How do you grip a protein along the edge of a β-strand? The exposed backbone offers hydrogen bonds, but water offers them too, so a binder must also fit the surrounding side chains, some greasy and some charged. That is the problem posed by this prophage transcriptional regulator from Betaproteobacteria, whose sequence here may be a single domain.

Target sequence: MPHDEYVLVPRLAVKASAGNGKLVWQVDEKGQRQAFRKAWLERLGMKPEYAATIVADGMSMAPRIEDGDSLVVNYKEHTIASGKVYVFTFAYELFIKRLYRGTDAVRVVSDNPDKSRYPDWQIPAERLNDLTVIARVVAVSGAI

The starting design is an 88-residue minibinder: ELELEYRARLRDGPLFRLILRVARRFARQLRRKYGPDNVRARWHYNEDGDEIDVIILISGDPTIEELEAFRREVRRRRRRRRRRRRRR

Here is the predicted structure of the unmutated complex.
């Protein structure tokens, strides 16, 4: 009985700011919601109220994340832990990539092994003011 | 209503794709037998644990044999893949 509970998780919306074109985000309480088992969300170690979803676009993080997959994110988590996947903006563009914090740079890694199409790159220390971490991707979900 | 749950820790992308391919085939077979509205199937991937969880809910009376068939097919395909990789 207690393990049959579901939680409705709201969408994370990303929009351009009217004032300066900078990307902003908010939880869309009126929009699309997606059901997840409460027990499964608890196994992720995240409070359900910190959870939001965003839909993946593209194949750069394949095979774990493919176009159209639902990403479950912790939008209260903004500190880069090396080897984790983040939703972030850099120079007014939105990215979903694996980040590694180096001595003087943040390395940005696409999980897709096709490195000619999806090369690794870096955000150097002098450009870190252009980087805003929105959320950590903690899970991926899809229908069968 | 009966629940099938299959959980596996992953190491690489090929195993992830293999499990999803088998799960999609299995869900299609269940939908043909019990009706599409009576089978709900989803997958979840836990990034921190590198773990996939396949959940299939069936409004019907599936046999234990049907539930075990999915697990057996995943194991069979994992063995064949390991053998082919070692021969490379």
């Amino acid at each position: 009985m207690p393990h049959d509970e579901y939680v409705l998780v709201p969408r994370l919306a990303v929009k351009a700011s009217a004032g300066n074109g900078k990307l902003v985000w908010q939880v869309d309480e009126k929009g699309q919601r997606q059901a997840f088992r409460k027990a499964w969300l608890e196994r992720l170690g995240m409070k359900p109220e910190y959870a939001a979803t965003i839909v993946a676009d593209g194949m750069s993080m394949a095979p774990r994340i493919e176009d159209g997959d639902s990403l479950v994110v912790n939008y209260k988590e903004h500190t880069i832990a090396s080897g984790k996947v983040y939703v972030f903006t850099f120079a007014y563009e939105l990215f979903i990539k694996r980040l590694y914090r180096g001595t003087d740079a943040v390395r940005v890694v696409s999980d897709n092994p096709d490195k000619s199409r999806y090369p690794d790159w870096q955000i150097p220390a002098e450009r870190l003011n252009d980087l805003t971490v929105i959320a950590r991707v903690v899970a991926v979900s899809g229908a069968i | 209503e009966l629940e099938l749950e299959y959980r596996a820790r992953l190491r690489d992308g090929p195993l992830f794709r293999l499990i999803l391919r088998v799960a999609r085939r299995f869900a299609r077979q269940l939908r043909r037998k019990y009706g599409p509205d009576n089978v709900r199937a989803r997958w979840h991937y836990n990034e921190d644990g590198d773990e996939i969880d396949v959940i299939i809910l069936i409004s019907g009376d599936p046999t234990i044999e049907e539930l075990e068939a999915f697990r057996r097919e995943v194991r069979r395909r994992r063995r064949r893949r390991r053998r082919r990789r070692r021969r490379r």

The binder's second strand, from Ala41 to Tyr45, pairs with the target stretch from Val140 to Ile144. Its first helix lies against the target's Pro63, Arg64 and Ile144, and acidic binder residues reach toward nearby arginines and a lysine. All structures and binding outcomes here are computational estimates, and none has been measured. Every mutation is in the binder, and each variant is compared with the parent sequence, the best design up to that point.

What does F16W+L57W do, with tryptophans in the first helix and third strand?

Result: The modelled interaction gets weaker. The binder's Phe16 rests on target Pro63 and Arg64, whereas Trp16 keeps only Arg64. Trp57 packs against and hydrogen-bonds to target Tyr6, which leucine only grazes. The bigger ring at 16 may fit poorly, but the two effects cannot be separated.

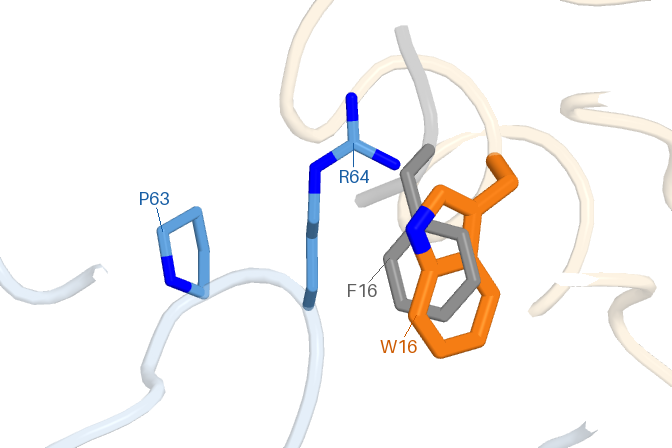
F16W beside target Pro63 and Arg64, with the old side chain in gray, the new one in orange and target residues in blue. These views use one predicted model apiece and draw its polar contacts as dashes; some don't hold up in repeat predictions, and the text doesn't count them.

How does W43H fare, shrinking a ring in the pairing strand?

Result: The prediction is about level, and the parent stays. The binder's Trp43 spreads over target Asp69, Val140, Ser141, Gly142 and Ile144. Histidine covers just Gly142 and Ile144, but keeps the backbone pairing and adds a hydrogen bond to the Gly142 backbone, which may offset the lost surface.

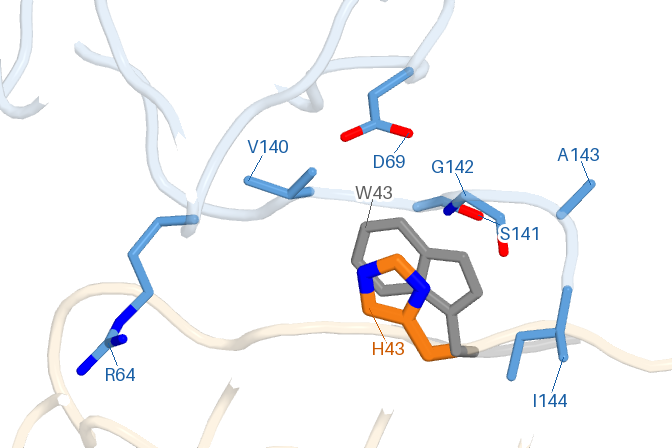
W43H among target Asp69, Val140, Gly142 and Ile144.

What happens when Y45F removes a hydroxyl from the same strand?

Result: A large predicted loss. The binder's Tyr45 hydrogen-bonds to target Arg64, packs on Arg64 and Val140, and pairs with the Val140 backbone. The variant cannot be placed reliably on the target. The hydroxyl plausibly suits this partly polar spot, though there are no new contacts to confirm that.

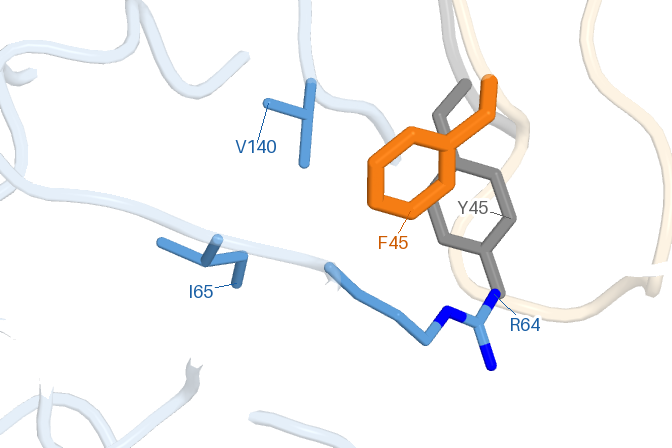
Y45F near target Arg64, Ile65 and Val140.

And R40E, a charge reversal on that strand?

Result: Predicted binding hardly moves, so the parent is retained. Neither arginine nor glutamate makes a lasting contact with the target, which probably explains the indifference.

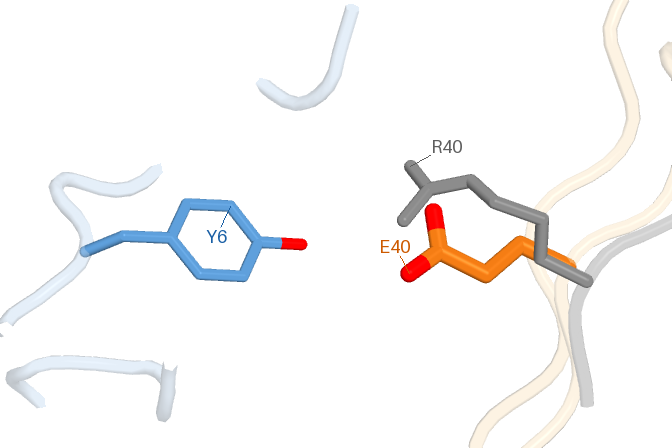
R40E shown with target Tyr6.

What about A41D, one position along?

Result: The modelled interaction gets much weaker. The binder's Ala41 pairs with the backbone of target Ile144 and packs against that residue. With aspartate, no dependable binding arrangement emerges. A carboxylate is costly to strip of water and is probably a poor neighbour for isoleucine.

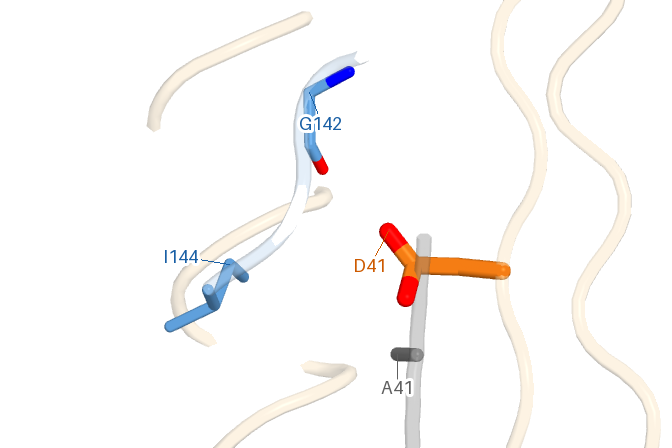
A41D next to target Gly142 and Ile144.

How does the first helix respond to F16T?

Result: The predicted loss is large, and the complex becomes too uncertain to read. Threonine is likely too short to replace the phenyl ring against target Pro63 and Arg64, and its branching near the backbone is less comfortable in a helix.

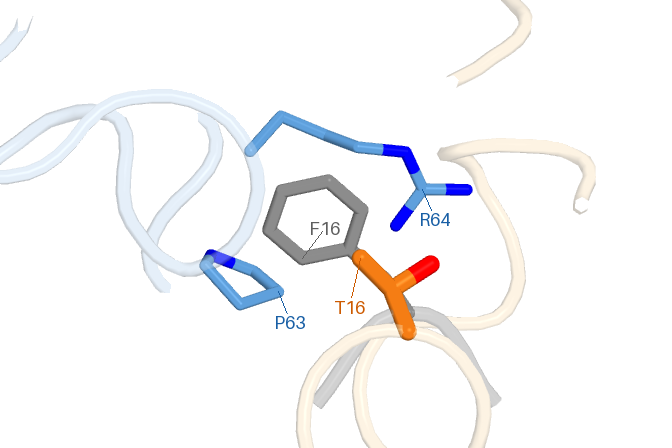
F16T by target Pro63 and Arg64, with the variant laid onto the parent's pose.

What comes of R7E+F16V?

Result: Modelled binding weakens sharply, again without a trustworthy pose. The binder's Arg7 sits near target Arg43, so glutamate could in principle relieve repulsion. Valine, however, removes the ring at 16 and is shaped like threonine. That makes F16V the likelier cause, although neither mutation is tested alone.

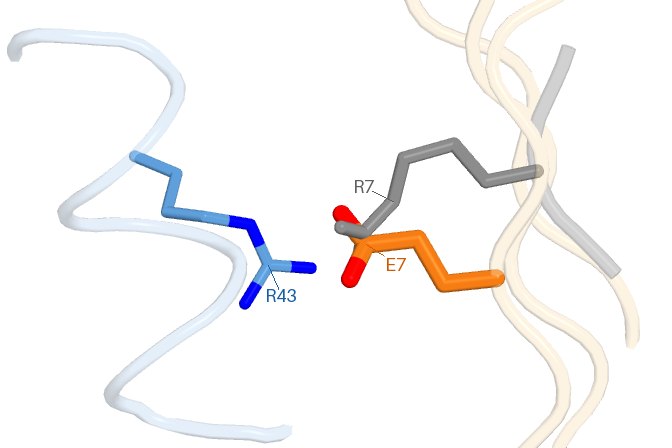
R7E near target Arg43.

What does A23P do within the first helix?

Result: It brings a large predicted loss. The binder's Ala23 only brushes target Ile144, and proline makes no persistent contact. Elsewhere, binder Phe16 leaves target Pro63 while binder Arg17 gains hydrogen bonds to that loop. Proline lacks the backbone NH a helix needs, so distortion of the binder is a reasonable inference.

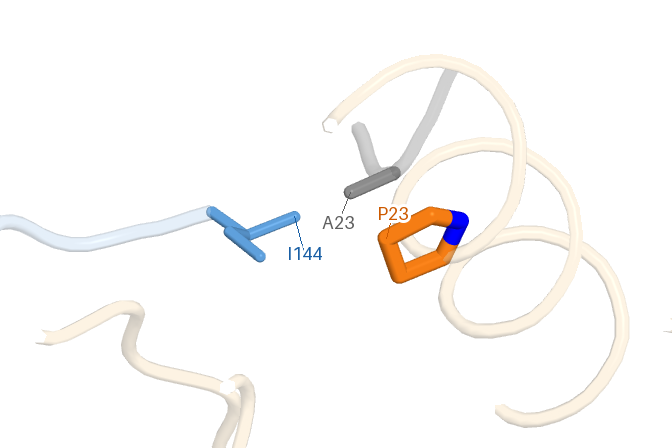
A23P alongside target Ile144.

How does R42W+N46D play out on the pairing strand?

Result: A predicted gain, and this variant becomes the parent sequence. The binder's Arg42 hydrogen-bonds to target Ser141 and packs on Gly142, while Trp42 only skims target Tyr6 and Gly142 through Ile144. Asp46 leans on target Leu44 just as asparagine does. These contacts do not explain the gain. A more negative binder might suit the site's basic residues, but neither mutation can be credited alone.

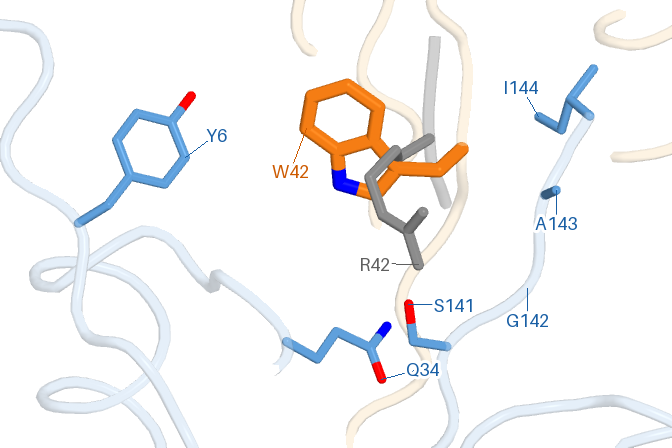
R42W with target Tyr6, Ser141, Gly142, Ala143 and Ile144.

What if F16Y+Y45W swaps both aromatics?

Result: The modelled interaction becomes far weaker. Tyr16 has no stable contact where phenylalanine meets target Pro63 and Arg64. Trp45 preserves the packing and backbone pairing but drops tyrosine's hydrogen bond to Arg64, and binder Asp50 loses its salt bridge to that arginine too. Either mutation could be responsible for unsettling this patch.

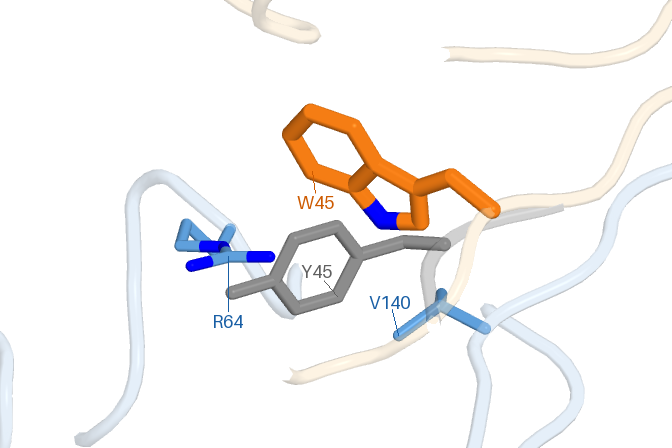
Y45W against target Arg64 and Val140.

What does W43K do, trading a ring for a positive charge?

Result: A steep predicted loss follows. Lys43 forms a salt bridge with target Asp69 and still pairs with Gly142, but gives up tryptophan's packing on target Val140 and Ser141. The binder's Asp50 also loses target Arg64. Histidine sheds similar packing at little predicted cost, so lysine's charge or flexibility may be the trouble.

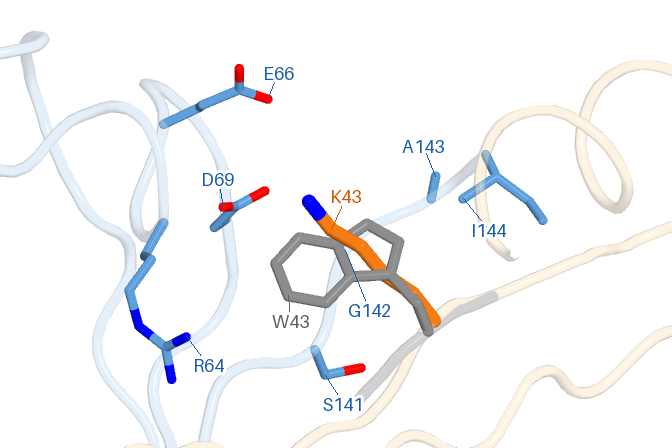
W43K among target Arg64, Glu66, Asp69 and Ser141 through Ile144.

Does E51Q, which neutralizes a third-strand acid, make a difference?

Result: Little changes in the prediction, and the parent stands. The binder's Glu51 bridges to target Arg43 in the starting design but is only marginally in touch in this parent. Glutamine makes no regular contact, so there seems little to lose.

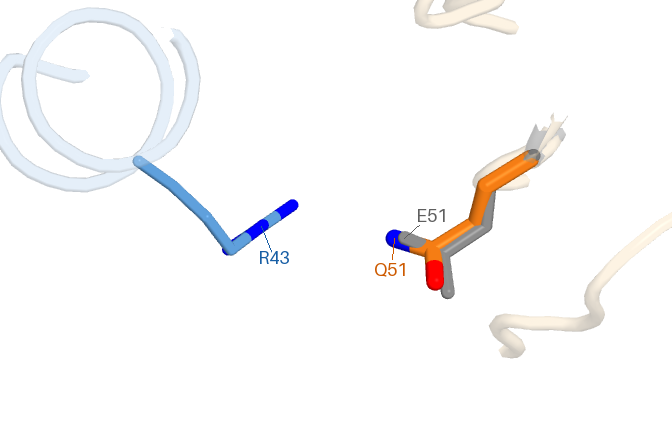
E51Q near target Arg43.

What happens with E47L, in the loop after the pairing strand?

Result: The modelled interaction gets stronger, making this the new parent sequence. The binder's Glu47 forms a salt bridge with target Arg98 and packs on Val138. Leucine gives up the bridge, keeps the backbone pairing with Val138, and nestles against target Arg64, Val137, Val138, Ala139 and Val140. Covering this largely nonpolar patch appears to be worth more than the ion pair. Nearby, binder Pro14 replaces Phe16 against target Pro63.

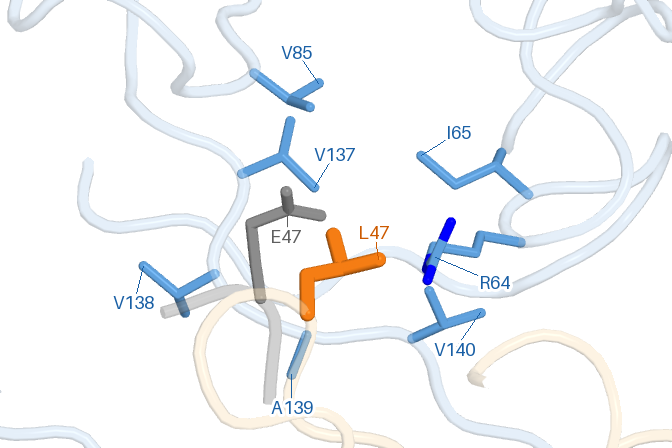
E47L with target Arg64 and Val137 through Val140.

How does this parent take W43H+D53E?

Result: A predicted loss. His43 keeps its hydrogen bonds to target Gly142 but lacks tryptophan's packing on Val140, Ser141 and Ile144. Glu53 bridges to target Arg43 just as aspartate does. W43H was neutral earlier, so the cost could come from the longer acid, the changed background or the combination.

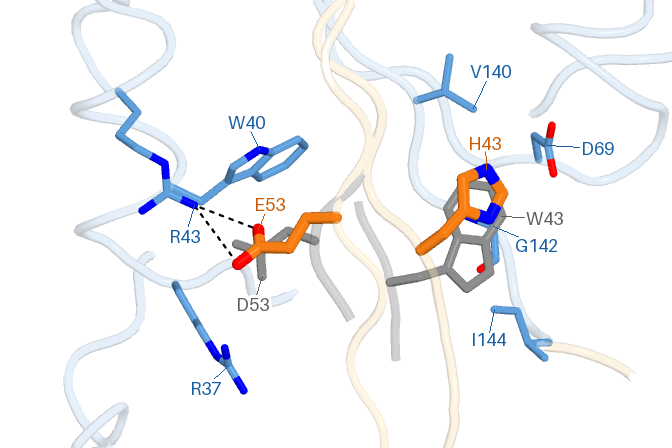
W43H and D53E with target Arg43, Val140, Gly142 and Ile144.

What about neighbouring phenylalanines, W43F+H44F?

Result: Modelled binding holds roughly steady, and neither mutation is carried forward. Phe43 covers the same target residues as tryptophan. Phe44 keeps histidine's contacts with target Phe36 and Trp40 and adds Leu44 and Ala139, though the extra packing yields no clear predicted gain for the pair.

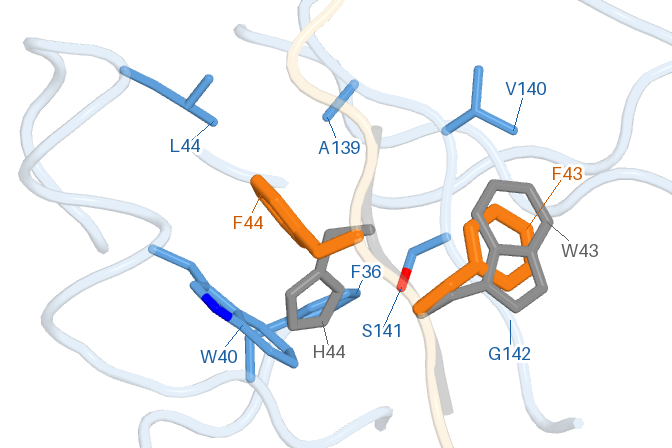
W43F and H44F with target Phe36, Trp40, Leu44 and Ala139 through Gly142.

And a pair of valines, H44V+L47V?

Result: The modelled interaction gets much weaker. Val44 still touches target Phe36 and Trp40. Val47 picks up target Ile65 but loses leucine's packing on Arg64 and Ala139. The whole binder shifts, and its Pro14 and Phe16 leave target Pro63 and Arg64. The shorter side chains may seat it differently, with the share of each unknown.

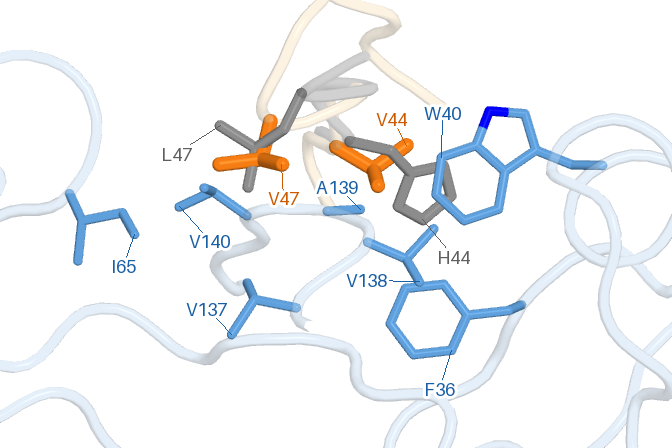
H44V and L47V with target Phe36, Trp40, Ile65 and Val137 through Val140.

The best design overall carries R42W+N46D+E47L. It has a confidently modelled interface and a large predicted gain over the start.

Final sequence: ELELEYRARLRDGPLFRLILRVARRFARQLRRKYGPDNVRAWWHYDLDGDEIDVIILISGDPTIEELEAFRREVRRRRRRRRRRRRRR

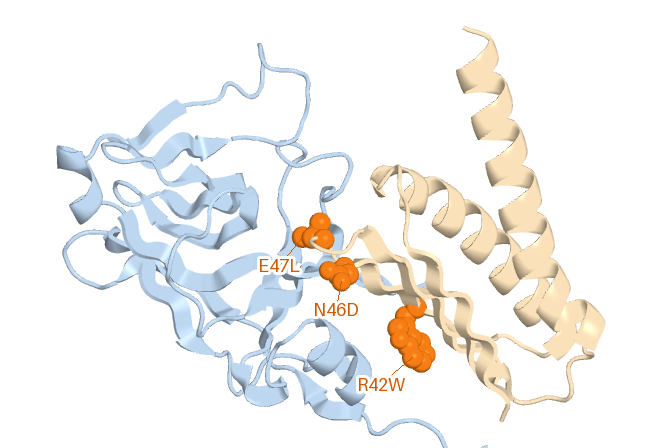
The final complex, with the target in pale blue, the binder in pale orange and side chains that differ from the start as orange spheres.

So what does this target want? The predictions favor a binder strand that pairs with target Val138, Val140, Gly142 and Ile144, with side chains matched to each patch. On the binder, that means alanine rather than an acid at 41, a ring at 43 (tryptophan, or phenylalanine alongside Phe44), and leucine at 47 over the target's valines. Histidine or phenylalanine at 44 can face target Phe36 and Trp40, and Trp42 with Asp46 is favored as a pair.

Around target Arg64, the predictions favor keeping the binder's Phe16 and Tyr45, since every variant replacing either loses ground, even though the tyrosine's hydrogen bond to Arg64 is absent from the final model. Binder acids at 48, 50 and 53 complement the target's basic residues, while 40 and 51 look tolerant. The models argue against proline at 23, lysine at 43, small branched residues at 16, and valines at 44 and 47 together.